# Nanobody variants against UPF0235 protein KGA66_21105

The target was UPF0235 protein KGA66_21105 from Actinomycetes.

Target sequence: MTPPRPHGLPSGHHEQRREDRSSPDMRVAIRVKPGASRTKVGGSYGAGAALIVAVSERAVDGKATEAALKALADAIGVARRKVRLVSGVNSRDKLVEILDPPSGLAHRLETLRAG

Starting nanobody: QVQLVESGGGLVQPGGSLRLSCVASGFTFSSGSYMEMGWFRQAPGKEREGLSRIALGKFNYTSYSDSVKGRFTISRDNAKNTVYLQMNSLKPEDTAVYYCARNTGVIITWDSYNYWGQGTQVTVSS

Modelled complex:
């Protein structure tokens, strides 16, 4: 017996998550470019195609990291508190979690990654 | 050809433990793109439910659903290309078919997993 195929994109999303056991979350791989001439969220980096987050802050005492998380939050239109670093504290390659992502956010992020 | 094969299911009494294994082939855990593997389950007549996730590659990330947090532990062995789910303090409500799955994108949600194993049955009964 073949297992049921998982749901693809979330068209029937609210029924699948009514028990909140699969609460919506989203993780996004980003590449931070500190010391840029200006802040810009867009484009893709490397073979992994991570979203580029360029910030003017230098990589000193977590300043570039905080600036990158704020820049990302602004670019996708969510509150800063919904954007959490979950891996890559001491790396330009970061994994970020978006809490309670609004519908359509994945498409918005793919648009940003395209440049 | 990506393949995921689950094993380690069976019959266990309430309060007992099982360790599930998911052996992957067709890719390596250290490949370049961000990848995530996860464990899911489906009981008869219920929707498939996500349980736990683990990052592959350069990131160090795991997460658990509230229903299993504190009782289940996800882990991986890169040399064996295997992901594990250690299930402790099992309850009758944990009875289900358990699946491992993989995501190939850089934007991950519970609904973005697109490679699935065939499943292994876990039955928790007195």
């Amino acid at each position: 017996m073949t297992p049921p195929r998982p749901h693809g994109l979330p068209s029937g999303h609210h029924e699948q998550r009514r028990e909140d056991r699969s609460s919506p979350d989203m993780r996004v791989a980003i590449r931070v470019k500190p010391g840029a001439s200006r802040t810009k969220v867009g484009g893709s980096y490397g073979a992994g195609a991570a979203l580029i987050v360029a910030v003017s802050e230098r990589a000193v005492d977590g300043k570039a990291t905080e600036a990158a998380l704020k820049a990302l939050a602004d670019a996708i239109g969510v509150a800063r508190r919904k954007v959490r670093l979950v891996s890559g504290v001491n790396s330009r390659d970061k994994l970020v979690e978006i809490l309670d992502p609004p519908s359509g956010l994945a498409h918005r992020l793919e648009t940003l990654r395209a440049g | 050809q990506v393949q995921l094969v689950e094993s380690g299911g069976g019959l266990v009494q309430p309060g007992g433990s099982l360790r599930l294994s998911c052996v992957a082939s067709g890719f390596t855990f250290s490949s370049g793109s961000y990848m995530e593997m996860g464990w899911f389950r489906q009981a008869p007549g219920k929707e498939r439910e996500g349980l736990s996730r683990i990052a592959l590659g350069k990131f160090n990330y795991t997460s658990y659903s509230d229903s299993v947090k504190g009782r289940f532990t996800i882990s991986r062995d890169n040399a064996k290309n295997t992901v594990y789910l250690q299930m402790n303090s099992l309850k009758p409500e944990d009875t289900a078919v358990y699946y491992c799955a993989r995501n190939t994108g850089v934007i991950i949600t519970w609904d973005s997993y697109n490679y699935w194993g065939q499943g292994t049955q876990v039955t928790v009964s007195s």

All structures and binding effects described here were predicted by computation, not measured.

## 1. Tyr61→Met and Ile107→Asn

In the starting nanobody, the first parent sequence, CDR2 Tyr61 hydrogen-bonded to target Arg27 and Glu97 and lay against Arg27, Val86 and Leu95. CDR3 Ile107 nestled among target Met26, Ala106, Leu109 and Glu110.

With both changes, predicted binding weakened sharply, and the parent was kept. No reliable pose emerged. Losing an aromatic ring while making a hydrophobic contact polar probably damaged both sites.

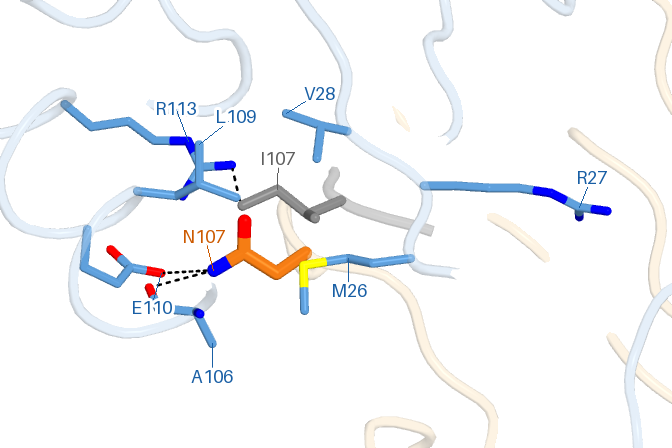
Ile107→Asn near target Met26, Ala106 and Leu109, with the old side chain gray, the new one orange and target residues blue. The close-ups each come from a single predicted structure, whose polar contacts are dashed; the text counts only contacts that most of the models share.

## 2. Tyr34→Gly and Tyr61→Leu

CDR1 Tyr34 rested on target Ala29 and Leu95, sharing the latter with binder Tyr61. This candidate was predicted to be a much worse binder and was dropped. Its placement was uncertain, but removing both rings plausibly uncovered the hydrophobic surface around target Leu95.

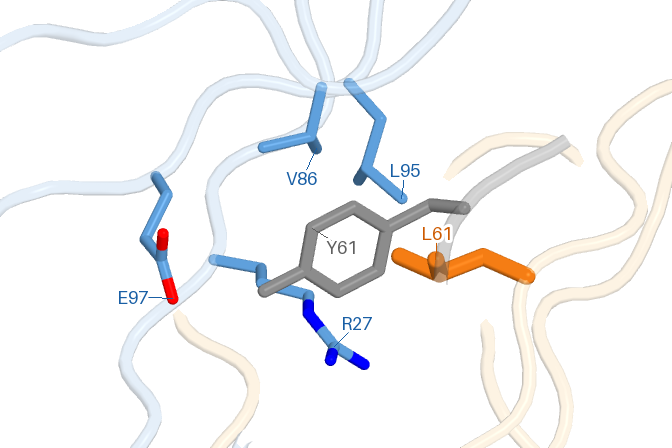
Tyr61→Leu with target Arg27, Val86, Leu95 and Glu97.

## 3. Arg53→Asp and Trp110→Thr

CDR2 Arg53 formed a salt bridge with target Asp25 but lay against the like-charged Arg27. CDR3 Trp110 grazed target Ser22, Ser23 and Asp25.

Predicted affinity remained near that of the parent sequence, which was retained. In a shifted pose, Asp53 paired with target Arg27 and Thr110 met target Gly8 and Pro24. Losing the bridge to target Asp25 and Tyr61's bond to target Glu97 may have offset these gains.

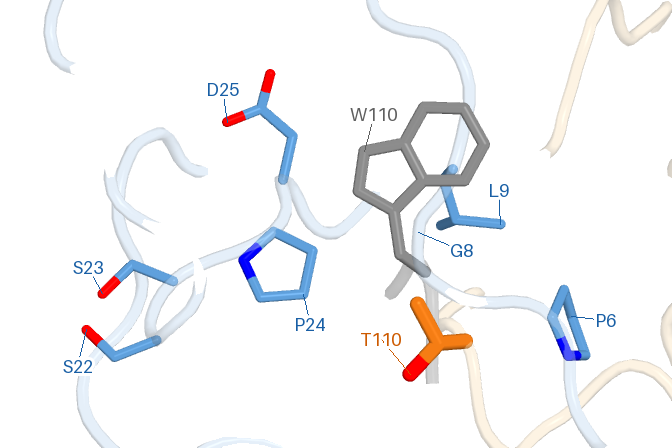
Trp110→Thr with target Gly8, Pro24 and Asp25.

## 4. Ser33→Arg and Val106→Ser

CDR1 Ser33 brushed target Ala47 and Gly48. CDR3 Val106 made a backbone hydrogen bond with target Ala29 and leaned on Arg113.

With these changes in place, predicted binding stayed level, and the parent stood. The pose moved, Arg33 remained peripheral, and Ser106 made only glancing contacts. The contacts did not explain why losing the backbone bond cost so little.

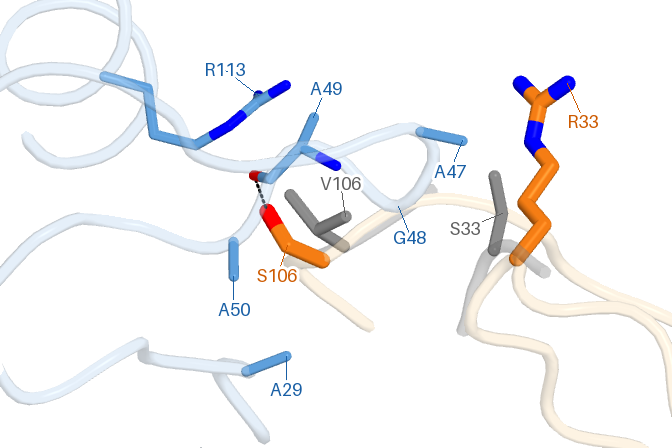
Val106→Ser and Ser33→Arg with target Ala29, Ala47, Gly48 and Arg113.

## 5. Tyr61→Asp and Ile107→Val

Tyr61 covered the target's strands, while Ile107 reached its helix. With the two changes, predicted binding weakened, and neither was kept.

Asp61 formed a salt bridge with target Arg27 but lost Leu95 and Glu97, and Val107 no longer reached target Glu110. Binder Asn60 also lost its bond to target Ser87. The new charge pair apparently could not replace the lost contacts.

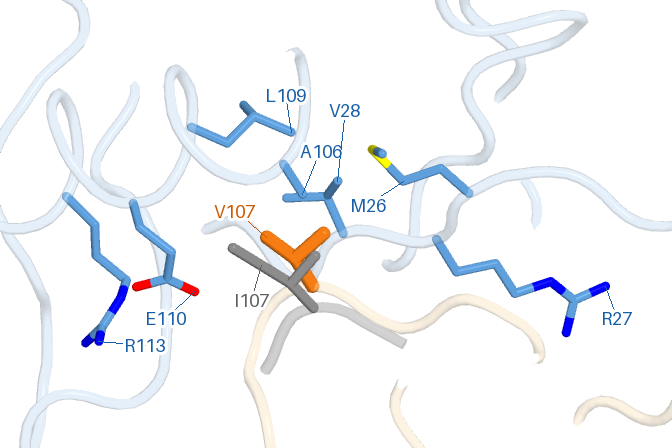
Ile107→Val with target Met26, Ala106, Leu109 and Glu110.

## 6. Tyr61→Phe and Asp111→Gly

Tyr61 hydrogen-bonded to target Arg27 and Glu97, whereas CDR3 Asp111 skimmed target Gly8 and Arg17. The pair was predicted to be roughly neutral and was not adopted.

Phe61 lacked those bonds but still covered target Arg27, Val86 and Leu95, suggesting that the ring mattered more than the hydroxyl.

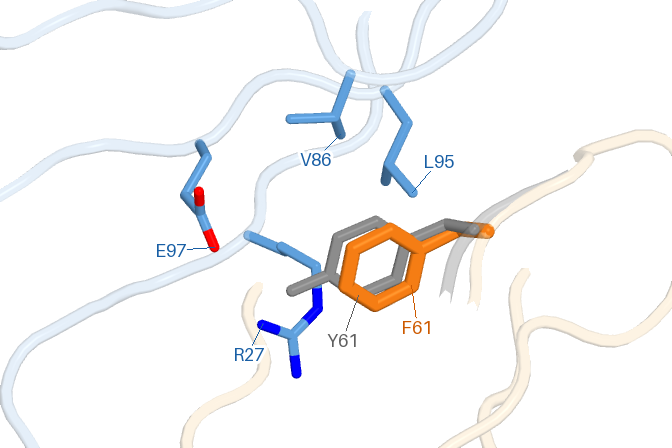
Tyr61→Phe with target Arg27, Val86, Leu95 and Glu97.

## 7. Asn60→Asp and Ile107→Val

CDR2 Asn60 made a backbone hydrogen bond to target Ser87, and Ile107 lay against target Met26 and the helix. Relative to the parent sequence, the changes greatly lowered predicted affinity and were discarded.

Asp60 lost steady contact, binder Phe59 left target Asp93, and Val107 again missed target Glu110. Negative charge may suit this loop poorly near target Asp93, although the shorter Val107 could also have contributed.

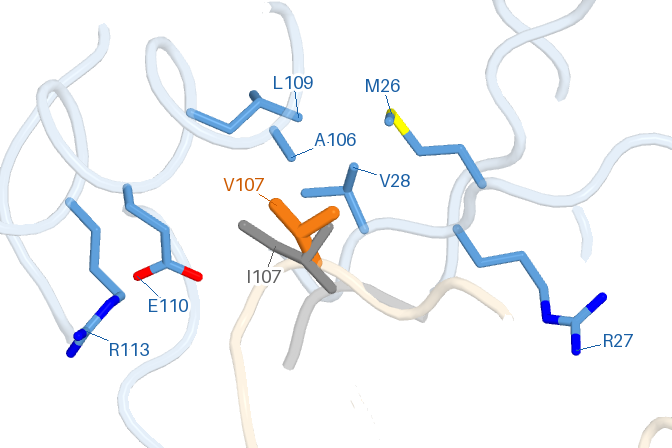
Ile107→Val beside target Met26, Leu109 and Glu110.

## 8. Asn60→Tyr and Ile108→Gln

Asn60 and CDR3 Ile108 made backbone hydrogen bonds to target Ser87 and Arg27, respectively. With both replacements in place, predicted binding stayed level, leaving the parent unchanged.

Both bonds survived, and binder Val106 gained contact with target Ala49. Reliance on the main chain probably explained the tolerance for these uncharged replacements.

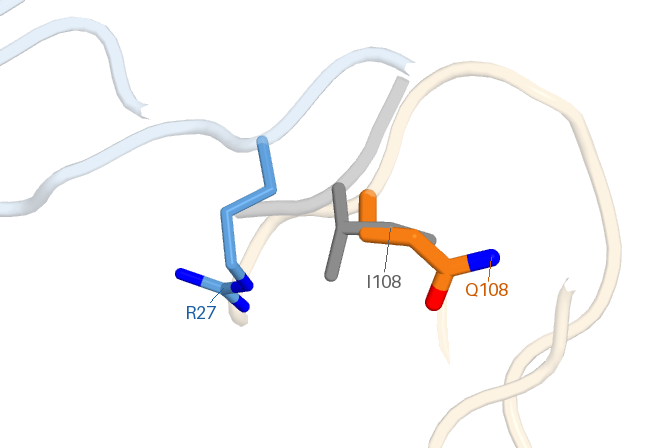
Ile108→Gln with target Arg27.

## 9. Ser33→Gly and Tyr61→Leu

Ser33 lightly touched target Ala47 and Gly48, and Tyr61 spanned target Arg27, Val86 and Leu95. With these changes, predicted binding weakened, and the parent was kept.

Leu61 held target Arg27 and Val86 but lost Leu95 and Glu97, and Asn60's bond to target Ser87 disappeared. Hydrophobicity without a ring's reach seemed insufficient at position 61.

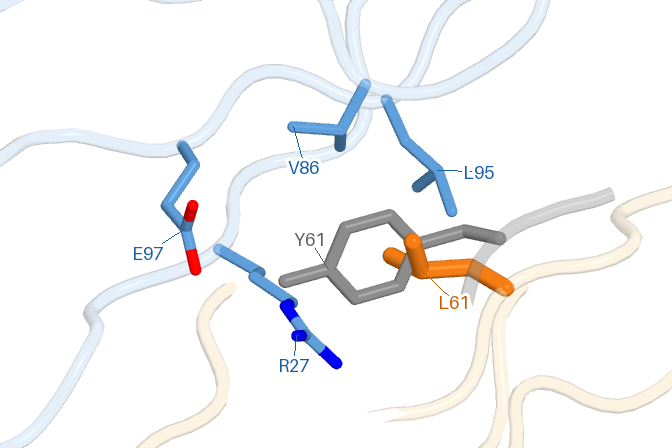
Tyr61→Leu beside target Arg27, Val86 and Leu95.

## 10. Val106→Ala and Thr109→Leu

Val106 engaged target Ala29 and Arg113, and CDR3 Thr109 rested on target Met26. This candidate was predicted to be a better binder and became the parent sequence.

Binder Ala106 preserved both contacts, while binder Leu109 touched target Met26 and Ala106. As the pose shifted, Trp110 gained a backbone bond with target Asp25, although Tyr61 lost its bond to target Arg27. CDR3 may have seated better, but neither change was tested alone.

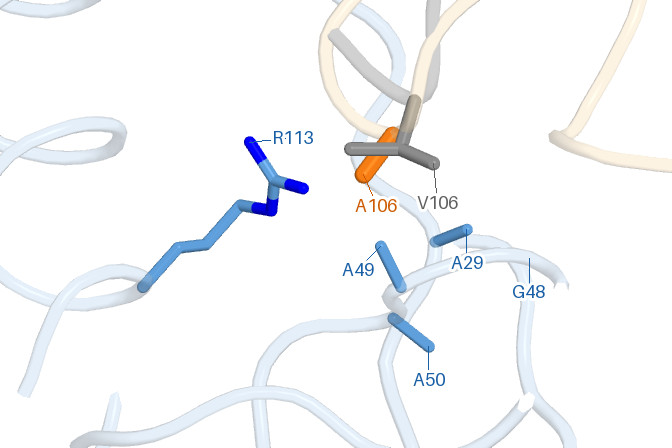
Val106→Ala with target Ala29, Ala49 and Arg113.

## 11. Asn60→Leu and Ile107→Leu

Asn60 still bonded to target Ser87, and Ile107 contacted target Met26, Ala106, Leu109, Glu110 and Arg113. Against the new parent, the changes lowered predicted affinity and were dropped.

Leu60 kept the bond, but Leu107 exchanged target Met26 and Arg113 for Val28, and Trp110's bond to target Asp25 was lost. The site may prefer isoleucine's branching.

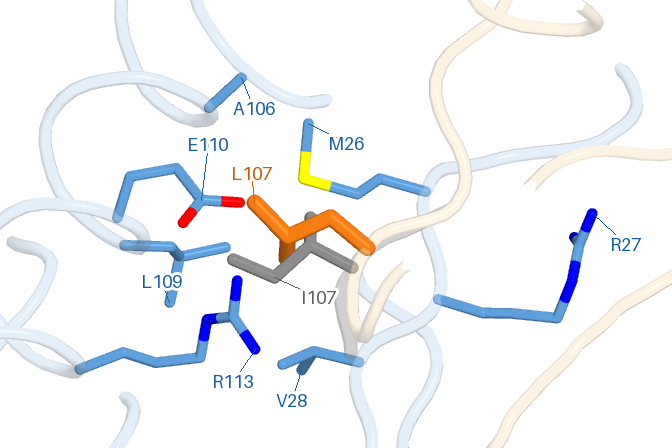
Ile107→Leu with target Met26, Val28 and Arg113.

## 12. Asn103→Ala and Asp111→Gly

In CDR3, Asn103 had no persistent target contact, and Asp111 only grazed target Pro4. With both changes in place, predicted binding rose, and this candidate became the parent sequence.

Neither new residue steadily touched the target, and Trp110 lost its bond to target Asp25. The contacts did not explain the gain, which may have reflected loop conformation.

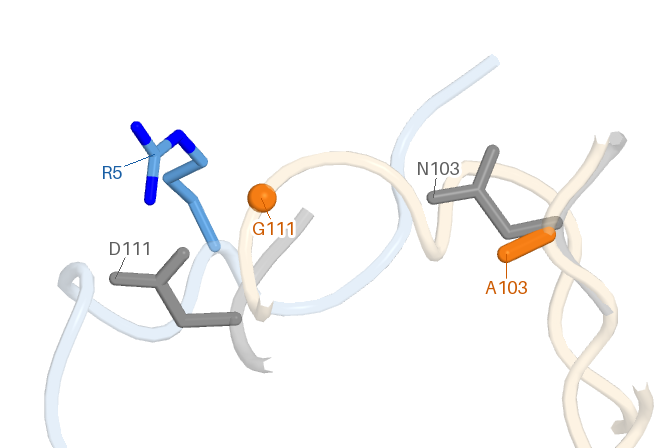
Asp111→Gly and Asn103→Ala with target Arg5, the old binder overlaid on the new pose.

## 13. Leu109→Thr and Trp110→Tyr

Binder Leu109 now only brushed target Asp25, Met26 and Ala106, while Trp110 lay on target Pro10. With these changes, predicted binding improved, and both entered the parent sequence.

In a shifted pose, the restored Thr109 settled against target Met26, and Tyr110 had no lasting contact. Smaller side chains may have fitted the altered loop better. The reversal also cast doubt on leucine's part in candidate 10's gain.

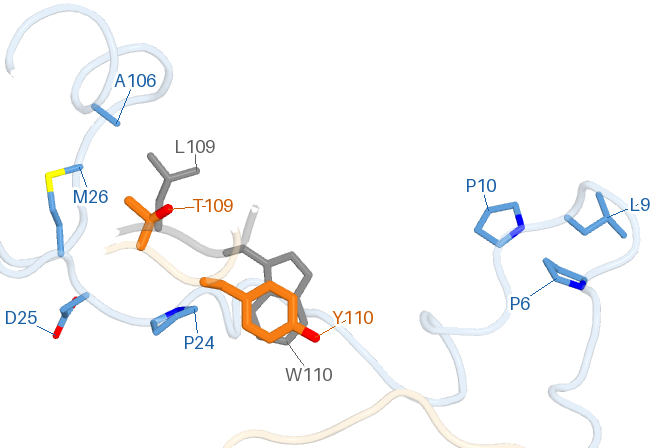
Trp110→Tyr and Leu109→Thr with target Pro10, Asp25 and Met26.

## 14. Ser33→Val and Asn60→Phe

Ser33 skimmed target Ala47 and Gly48, and Asn60 bonded to target Ser87. The pair was predicted to be about neutral and was not carried forward.

Val33 rested on target Gly48, and Phe60 preserved the backbone bond. Extra hydrophobic bulk apparently offered little here.

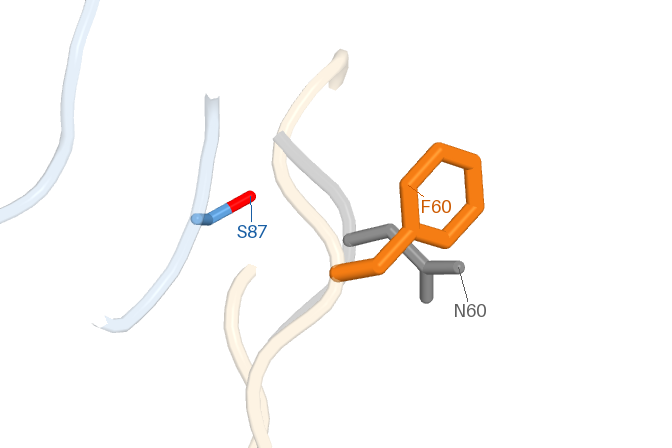
Asn60→Phe with target Ser87.

## 15. Ser33→Lys and Tyr61→Asn

Ser33 bordered target Ala47 and Gly48, while Tyr61 covered target Arg27, Val86 and Leu95 and bonded to Glu97. Compared with the parent sequence, the changes sharply lowered predicted affinity and were rejected.

Lys33 made no steady contact, and Asn61 retained only target Val86. Binder Tyr34 and Asn60 lost target Leu95 and Ser87, respectively, suggesting that the ring also supported neighboring contacts.

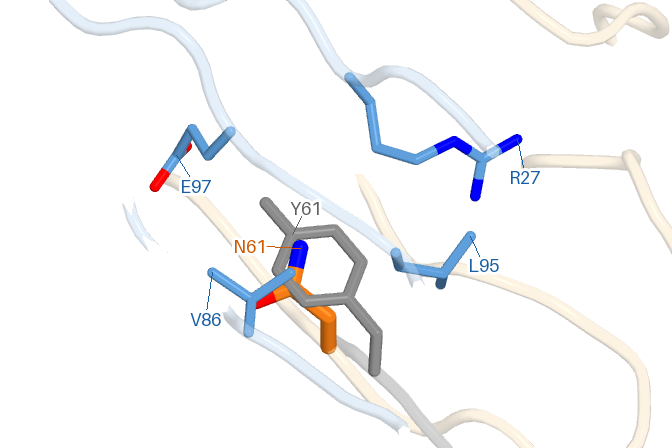
Tyr61→Asn with target Arg27, Val86, Leu95 and Glu97.

## 16. Ala106→Met and Ile108→Glu

Binder Ala106 and Ile108 bonded backbone to backbone with target Ala29 and Arg27. With the changes in place, predicted binding fell steeply, and the parent was retained.

Both bonds vanished. Met106 moved against target Glu110 and Arg113, Glu108 met target Met26 and Ala106, and Ile107 lost most of its packing. Added bulk, charge or both probably pushed CDR3 out of register.

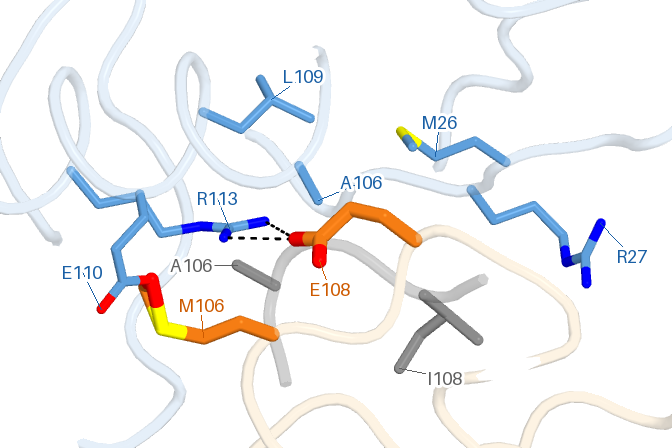
Ala106→Met and Ile108→Glu with target Met26, Arg27, Glu110 and Arg113, the old binder overlaid on the new pose.

## What the predictions favored

Candidate 13 was the best overall, with predicted binding far better than the start. It carried Asn103→Ala, Val106→Ala, Trp110→Tyr and Asp111→Gly.

Final sequence: QVQLVESGGGLVQPGGSLRLSCVASGFTFSSGSYMEMGWFRQAPGKEREGLSRIALGKFNYTSYSDSVKGRFTISRDNAKNTVYLQMNSLKPEDTAVYYCARATGAIITYGSYNYWGQGTQVTVSS

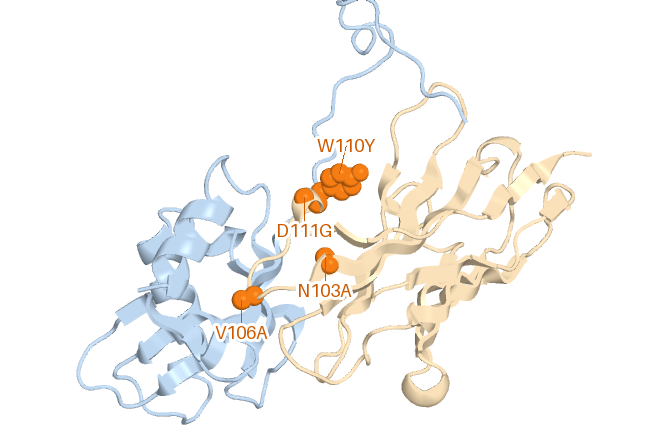
The final complex, with the target pale blue, the binder pale orange and side chains differing from the start as orange spheres.

The predictions favored an aromatic ring at binder position 61, over target Arg27, Val86 and Leu95, and isoleucine at 107, between target Met26 and the helix. They also favored backbone pairing with target Ala29 and Arg27, with a small residue at binder position 106 and an uncharged one at 108.

Binder Tyr34 and Phe59 added aromatic packing around target Leu95, and Thr109 contacted target Met26. Binder Glu36 and Lys58 formed salt bridges with target Arg27 and Asp93, although positions 36, 58 and 59 were never varied.

Because changes came in pairs, individual effects remained inferences. On that basis, the predictions argued against nonaromatic residues at binder position 61, replacing Ile107, glycine at 34, aspartate at 60, and bulk at 106 combined with negative charge at 108.